# An antibody Fv against an Actinomycetota glutaredoxin

A glutamate lying between two arginines on a helix marks this site on glutaredoxin, a small redox protein from Actinomycetota. Every structure and binding verdict here was computed, and none was measured.

Target: MRDGSVMEIVLLSQDHCKWCDDAKAILERITPAYPASFVVVDLDSAAGRELAARGGVLFPPGLFIDGDLFSYGRLSQRKLARELDQQLSNRDQR

Starting Fv: VH: EVQLVESGGGLVQPGGSLRLSCAASGYTFTDYFIHWVRQAPGKGLEWVGYNDPKTGSTNYNEKFKGRFTISSDKSKNTAYLQMNSLRAEDTAVYYCSRLTMLGGFLYWGQGTLVTVSS VL: DIQMTQSPSSLSASVGDRVTITCRASQATDGLLAWYQQKPGKAPKLLIYSVSSLQTGVPSRFSGSGSGTDFTLTISSLQPEDFATYYCQESSRLPITFGQGTKVEIK

Backbone model:
């Protein structure tokens, strides 16, 4: 994870959720440009309920980067790319 | 480091009650649910339920609904399993654990044995 | 509820053997499947999460695979310390459910 590992992105998602579908599309489009991967976790699963509670996610989608909440609700590709750039820059300073 | 320590197990008669404790340390207690999982002697693992220490929200395996209550006290970093109307089949080692964001139980206590017998 | 059925219930094997344990879900899961090792008197130890991801500190001889309803834990070359009971666990739905276990014994 920290020694050249991939950034772990978790998308907290729900069926019949347009913003969730949009967020998945954004992740599929931009994560290949980064050392990042993502997994989708159902909001109604045990892990999903705990993740939503831990992050304070009030409505889907929720997006977590390396265990920390990045955002919830409608995902901004521009804001996400800026955050991934920043995370990568922070790792390279070592 | 993350530690979970169960206590309060012992011998109890059928129909009795017992409260188990799970003392947590090494992390921010309110950031994670506490789950209870049990294992009868020589048997497999069975999920009992969880409590969210931040809000008090719970979820239970339907098998235990009405007899078991999971709670927590965030001022003591401790979760509880109150068991009422105990039966012989409730004899088990009881564990508390934390679920990872990808659905695995990484941190476990050592377990506490509850024996329900006349 | 998703019920998890493991097979075999037990097996006998020798050091060096390739061991395969399967877990079948009663309905398709969303990939939140984990595998545990448990030795007598100890809490379960997480081996694999998300079907195929190896937990930190777990030897690379352990691997997981599968999708949908059928999942497999493989031990590529069994070691003396691997004689234990193994459980799968599914958490894509509530309640969280475990397989009944597979006991791996020395032949």
């Amino acid at each position: 994870m920290r020694d050249g590992s991939v950034m772990e992105i978790v998308l907290l998602s729900q069926d019949h959720c347009k913003w969730c579908d949009d967020a998945k599309a954004i992740l599929e489009r931009i994560t290949p440009a980064y050392p990042a991967s993502f997994v989708v976790v159902d909001l109604d699963s045990a892990a999903g309920r705990e993740l939503a509670a831990r992050g304070g996610v009030l409505f889907p989608p929720g997006l977590f980067i390396d265990g920390d909440l990045f955002s919830y609700g409608r995902l901004s590709q521009r804001k996400l790319a800026r955050e991934l750039d920043q995370q990568l820059s922070n790792r390279d300073q070592r | 480091e993350v530690q979970l320590v169960e206590s309060g197990g012992g011998l109890v008669q059928p129909g009795g009650s017992l409260r188990l404790s799970c003392a947590a340390s090494g992390y921010t207690f309110t950031d994670y649910f506490i789950h209870w999982v049990r294992q009868a002697p020589g048997k497999g693992l069975e999920w009992v339920g969880y409590n969210d220490p931040k809000t008090g929200s719970t979820n239970y395996n339907e098998k235990f609904k009405g007899r078991f209550t999971i709670s927590s006290d965030k001022s003591k970093n401790t979760a509880y399993l109150q068991m009422n109307s105990l039966r012989a089949e409730d004899t088990a080692v009881y564990y508390c654990s934390r679920l990872t964001m990808l659905g695995g139980f990484l941190y476990w206590g050592q377990g506490t044995l509850v024996t329900v017998s006349s | 509820d998703i019920q998890m059925t493991q097979s075999p219930s037990s097996l006998s094997a020798s050091v060096g053997d390739r061991v395969t344990i399967t877990c079948r879900a009663s309905q398709a899961t969303d990939g939140l499947l984990a595998w545990y090792q448990q030795k007598p008197g100890k809490a379960p130890k997480l081996l694999i999460y998300s079907v195929s991801s190896l937990q930190t500190g777990v030897p690379s001889r352990f691997s997981g695979s599968g999708s949908g309803t059928d999942f497999t834990l493989t031990i590529s070359s069994l070691q003396p310390e691997d004689f234990a009971t193994y459980y799968c666990q599914e958490s894509s739905r509530l309640p969280i459910t475990f397989g009944q276990g597979t006991k791996v014994e020395i032949k």

Numbering is sequential along each chain; binder residues are marked VH or VL, and unmarked residues are the target's. Initially that glutamate, Glu50, hydrogen-bonded to VH His35 and the backbone of VH Phe33. VH Tyr32 lay against Arg54, while VL CDR3 met Asp42 and Ala46.

## The strands and the neighbouring loops

The first design was VH M101F/VL S91G. The methionine had rested on Val10 and Leu51, and the serine had shared a backbone hydrogen bond with Ala46. The pair was predicted to be neutral and was not kept. Phenylalanine additionally reached Glu8, Asp66 and Gly67, but the bonds to Ala46 and from VH His35 to Glu50 disappeared, so gains and losses may have cancelled.

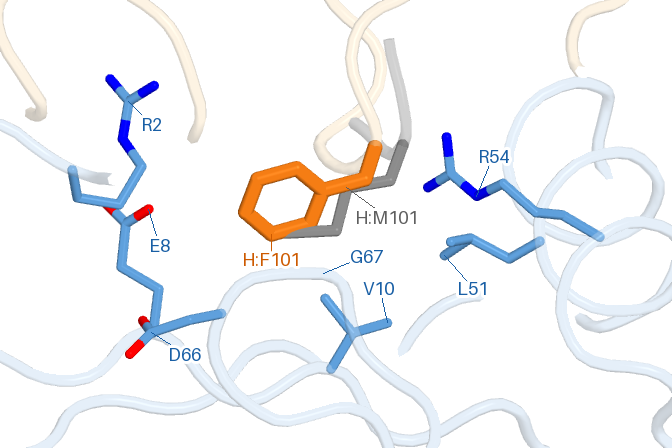
VH M101F near Glu8, Val10 and Leu51, with the old side chain gray, the new one orange and target residues blue. Each close-up shows one of several predicted models, with close polar atoms joined by dashes; the text counts only contacts that most of the models share.

In VL Y49D/L54K/L94N, the tyrosine had grazed Glu8, VL Leu54 had lacked a steady partner, and VL Leu94 had covered Ala46 and Arg49. The modelled interface improved, making this the running best. VL Asp49 formed a salt bridge with Arg2, VL Lys54 brushed Arg2 and Asp3, and VL Asn94 met Ser45. The pose shifted, bringing VH Trp47 and VH Tyr50 onto Ala46. Both charge pairing and reseating plausibly contributed.

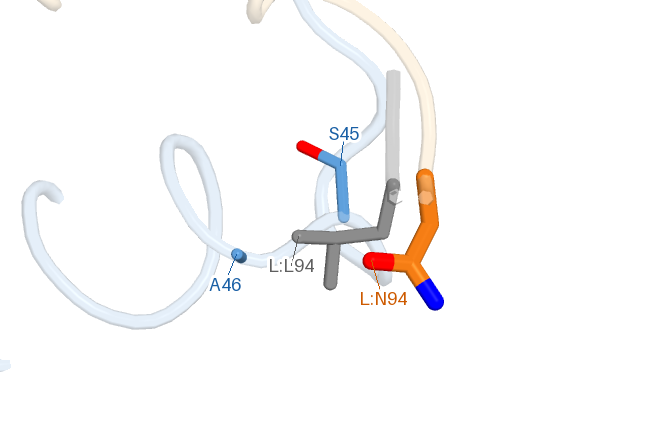
VL L94N beside Ser45 and Ala46, with the old binder laid onto the new pose.

## The helix face

VH F33Y/VL S92W changed the ring spanning Arg49, Glu50 and Ala53, and a serine backbone-bonded to Asp42. The calculation strongly disfavored it. Tyrosine held Glu50 and Ala53 but lost Arg49, while tryptophan lay over Asp42 and Ser45. The binder moved, and VH Trp47 and VH Tyr50 left Ala46, perhaps displaced by the added bulk.

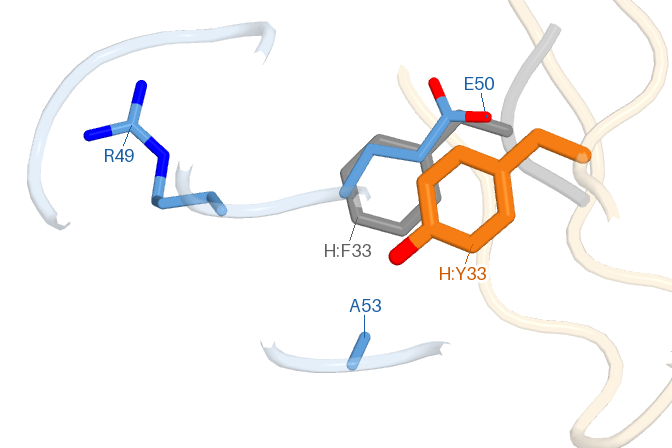
VH F33Y with Arg49, Glu50 and Ala53.

Next came VH Y50R/L102F, replacing a tyrosine on Ala46 and a leucine that skimmed Arg2, Glu8 and Val10. This was expected to hurt considerably. Although phenylalanine pressed more firmly on those three residues, the arginine sat near Arg49. Repulsion and the lost aromatic cover probably outweighed that gain.

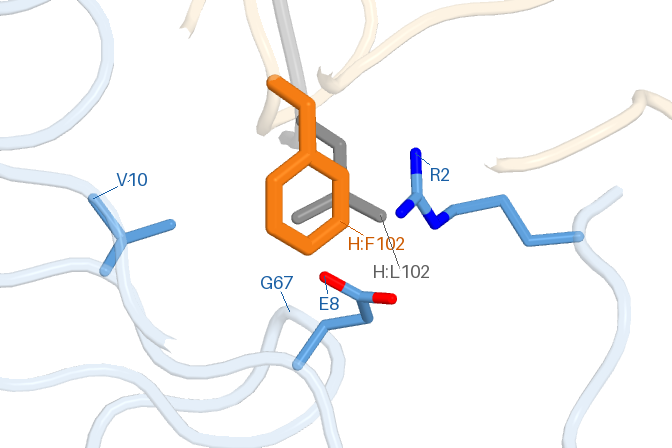
VH L102F near Arg2, Glu8 and Val10.

VH Y32N/F33N/L99H altered both CDR1 rings on the helix, plus a leucine that contacted Ala47 and bonded through its backbone to Arg54. The modelled interface deteriorated sharply. No reliable pose emerged, possibly because these polar replacements removed too much nonpolar surface.

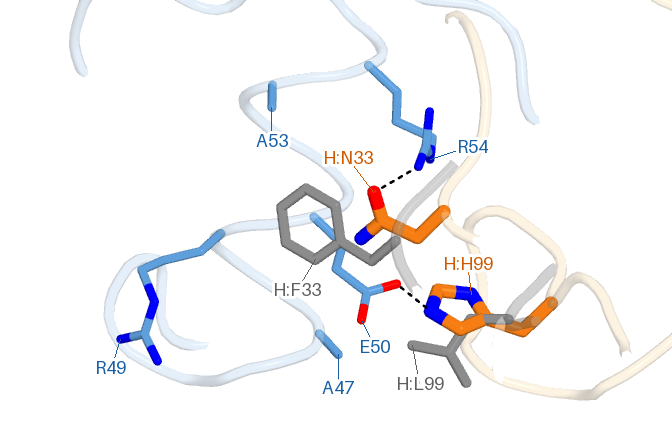
VH F33N and VH L99H with Ala47, Arg49, Glu50, Ala53 and Arg54.

VH L99W/VL S92K involved the same leucine on Ala47 and the serine bonded to Asp42. It was predicted to be highly deleterious. The binder could not be placed with confidence, so crowding by tryptophan is only a guess.

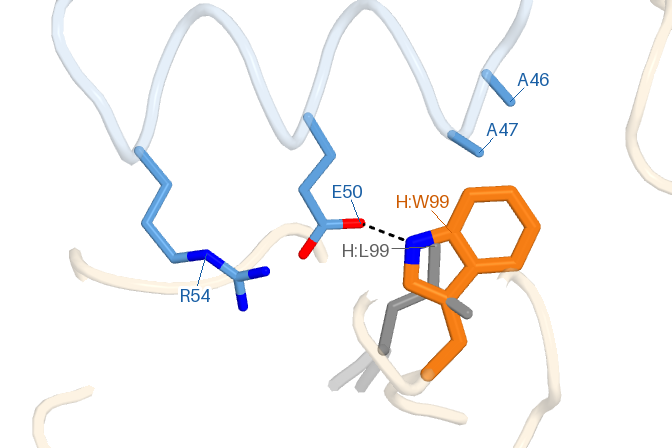
VH L99W near Ala46, Ala47, Glu50 and Arg54.

## The strand leading to Asp42

In VL S53K/S92N, the first serine had only brushed Arg2 and Glu8, while the second held the Asp42 backbone. The pair was expected to help and became the running best. Lysine made a salt bridge with Glu8. Asparagine lay against Val41 and hydrogen-bonded to the backbones of Val40 and Asp42, as suits an amide beside exposed main chain. Either edit could explain the gain.

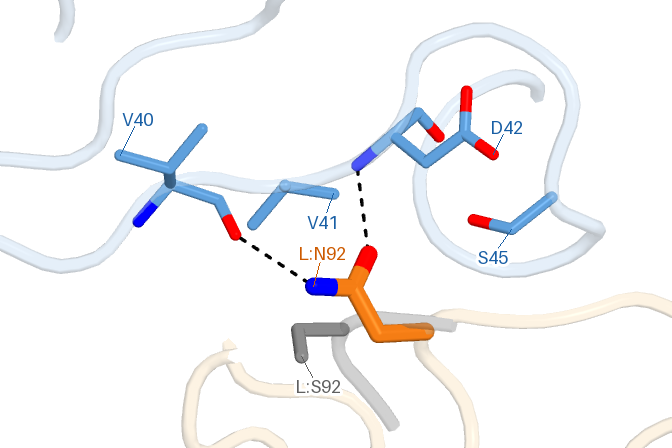
VL S92N with Val40, Val41, Asp42 and Ser45.

VH D52A/VL S91Y replaced two lightly engaged residues, the aspartate near Ala53 and the serine near Ser45 and Ala47. The design was heavily disfavored by the calculation. Alanine found no stable partner, tyrosine's backbone bonded to Ser45, and VL Lys53 lost its packing against Glu8. These small changes hardly explain so large a drop.

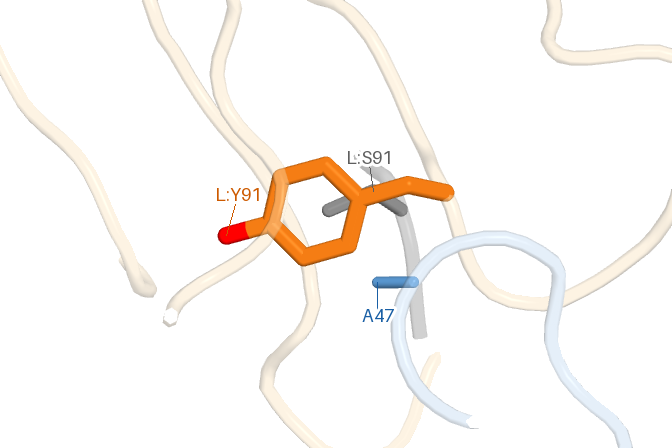
VL S91Y beside Ala47.

VH Y50M/T100E/VL N92D exchanged the tyrosine on Ala46, a threonine grazing Arg54 and the asparagine holding the strand. The modelled interface deteriorated badly. In a shifted pose, neither new VH residue kept a steady contact, and VL Asp92 merely skimmed Ser45 and Ala46. Aspartate cannot donate the amide's hydrogen bonds and may also be repelled by Asp42.

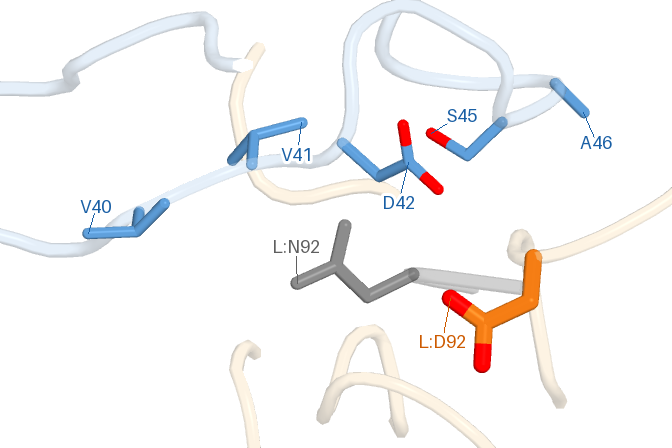
VL N92D with Val40, Val41, Asp42, Ser45 and Ala46.

## Around Arg54 and Glu8

With VH Y32S/VL S91H, the residues changed were the tyrosine against Arg54 and the serine bordering Ser45 and Ala47. This was predicted to be deleterious. Histidine settled on Ala47, but VH Ser32 scarcely reached Glu50 and Arg54. Losing an aromatic face beside the arginine was a plausible cost.

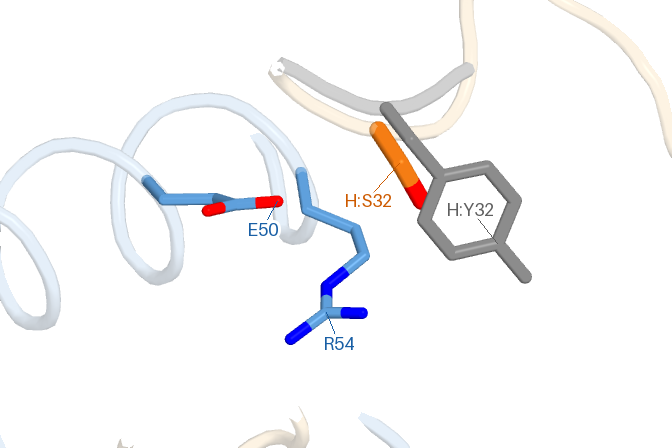
VH Y32S near Glu50 and Arg54.

VH H35Y/VL K53R swapped the histidine bonded to Glu50 and the lysine paired with Glu8. The calculation showed little preference, and the running best stood. Both replacements reproduced those interactions, suggesting tolerance for similar chemistry. VL Arg93 gained a salt bridge with Asp42, while VH Trp47 left Ala46.

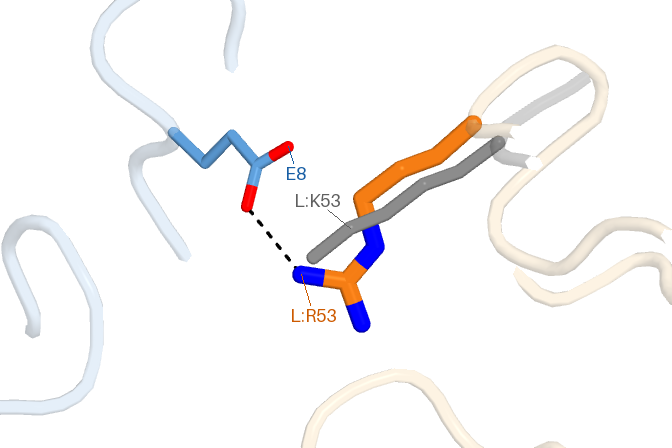
VL K53R beside Glu8.

Before VH M101S/VL N94L, the methionine now lay against Leu51, Phe64 and Gly67, and the asparagine bonded to the Asp44 and Ala46 backbones. The edits were expected to hurt greatly. Serine kept Leu51 and bonded to Arg54 but lost the other two partners. Leucine touched Ala46, which VH Trp47 and VH Tyr50 abandoned. Reduced nonpolar contact and missing amide bonds probably both mattered.

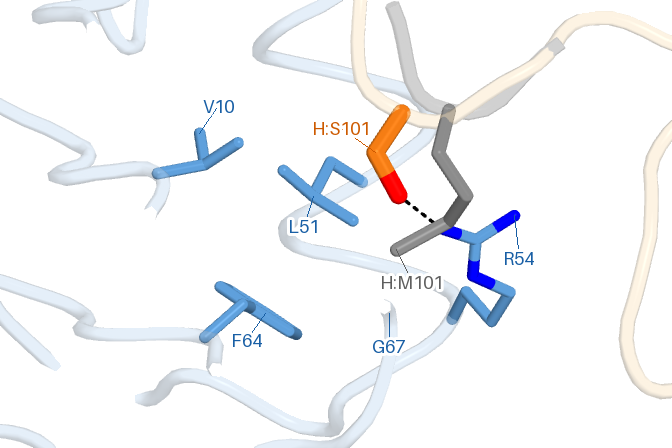
VH M101S with Val10, Leu51, Arg54, Phe64 and Gly67.

VH D31L/F33K replaced an aspartate at the fringe of Arg54 and the phenylalanine across the helix. The calculation disfavored this by a wide margin. No dependable pose remained; a lysine between Arg49 and Arg54 would presumably be a poor substitute for the ring.

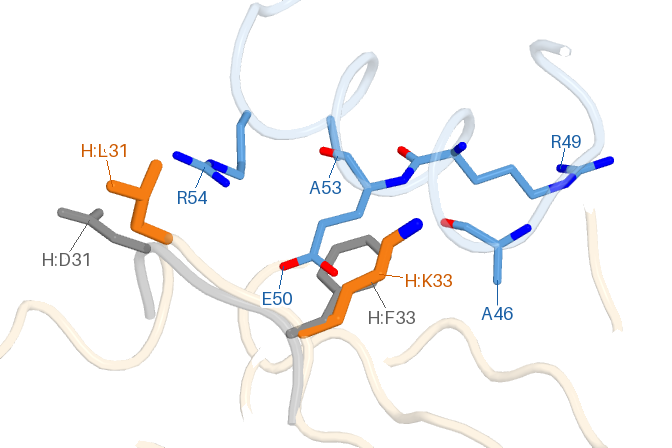
VH F33K and VH D31L near Arg49, Glu50, Ala53 and Arg54, with the variant laid onto the earlier design's pose.

VH Y32K/Y50S removed the tyrosines on Arg54 and Ala46. The pair was predicted to be severely deleterious. Lysine still lay against Arg54, bringing like charges together, and serine made no lasting contact. VH Trp47 also lost Ala46, and VH Phe33 lost Arg49, suggesting a general loosening along the helix.

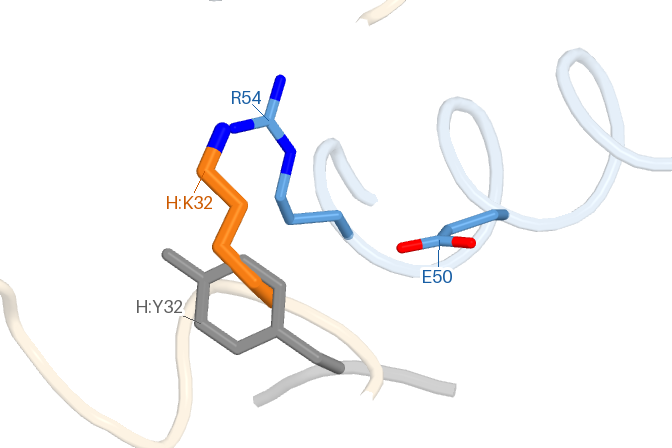
VH Y32K beside Glu50 and Arg54.

VH M101F/VL R93I changed the methionine on Leu51, Phe64 and Gly67, and an arginine that only grazed Ser45. The modelled interface improved, and both edits were kept. Phenylalanine spread across Glu8, Val10, Asp66 and Gly67, while isoleucine stayed peripheral. The broad ring may suit this patch, but it was never tested alone, and its earlier pairing had been neutral.

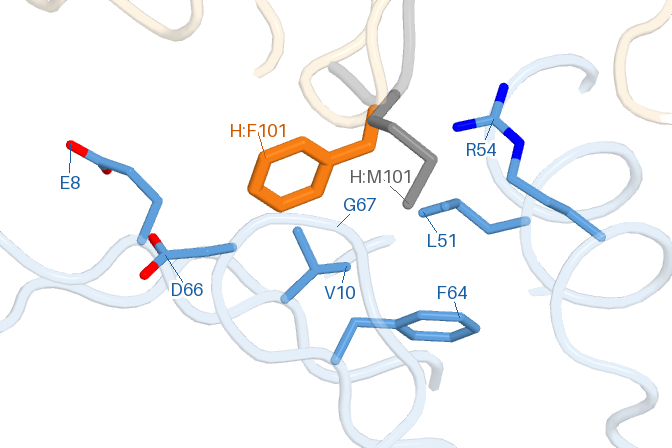
VH M101F with Glu8, Val10, Leu51, Phe64, Asp66 and Gly67.

## What the site wants

The overall best design carried VH M101F and VL Y49D/S53K/L54K/S92N/R93I/L94N. It had a confident modelled interface and was predicted to bind far better than the start.

Best design: VH: EVQLVESGGGLVQPGGSLRLSCAASGYTFTDYFIHWVRQAPGKGLEWVGYNDPKTGSTNYNEKFKGRFTISSDKSKNTAYLQMNSLRAEDTAVYYCSRLTFLGGFLYWGQGTLVTVSS VL: DIQMTQSPSSLSASVGDRVTITCRASQATDGLLAWYQQKPGKAPKLLIDSVSKKQTGVPSRFSGSGSGTDFTLTISSLQPEDFATYYCQESNINPITFGQGTKVEIK

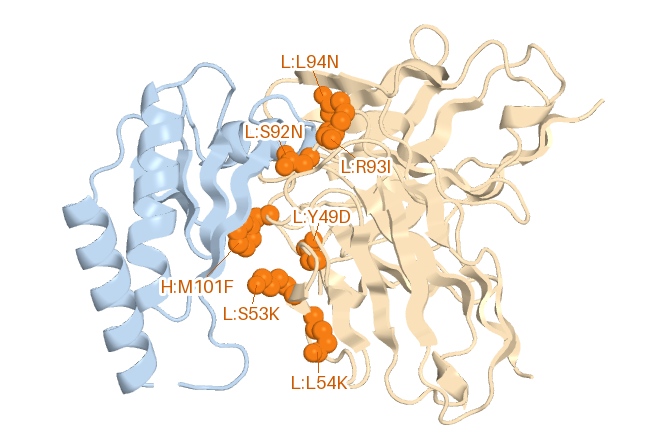
The final complex, with the target pale blue, the binder pale orange and side chains differing from the start as orange spheres.

The predictions favor aromatic cover along the helix: VH Tyr32 on Arg54, VH Phe33 over Arg49, Glu50 and Ala53, and VH Trp47 and VH Tyr50 on Ala46. They also favor leucine at VH 99 against Ala47, a hydrogen-bond donor at VH 35 for Glu50, and a large hydrophobe at VH 101. On the other chain, they favor amides at VL 92 and VL 94 for the backbone from Val40 to Ala46, and a positive charge at VL 53 beside Glu8.

They disfavor positive charges near Arg49 or Arg54, loss of the helix-facing rings, bulk at VL 91 or VH 99, and large or charged residues at VL 92. Because every design combined edits, these preferences remain inferences.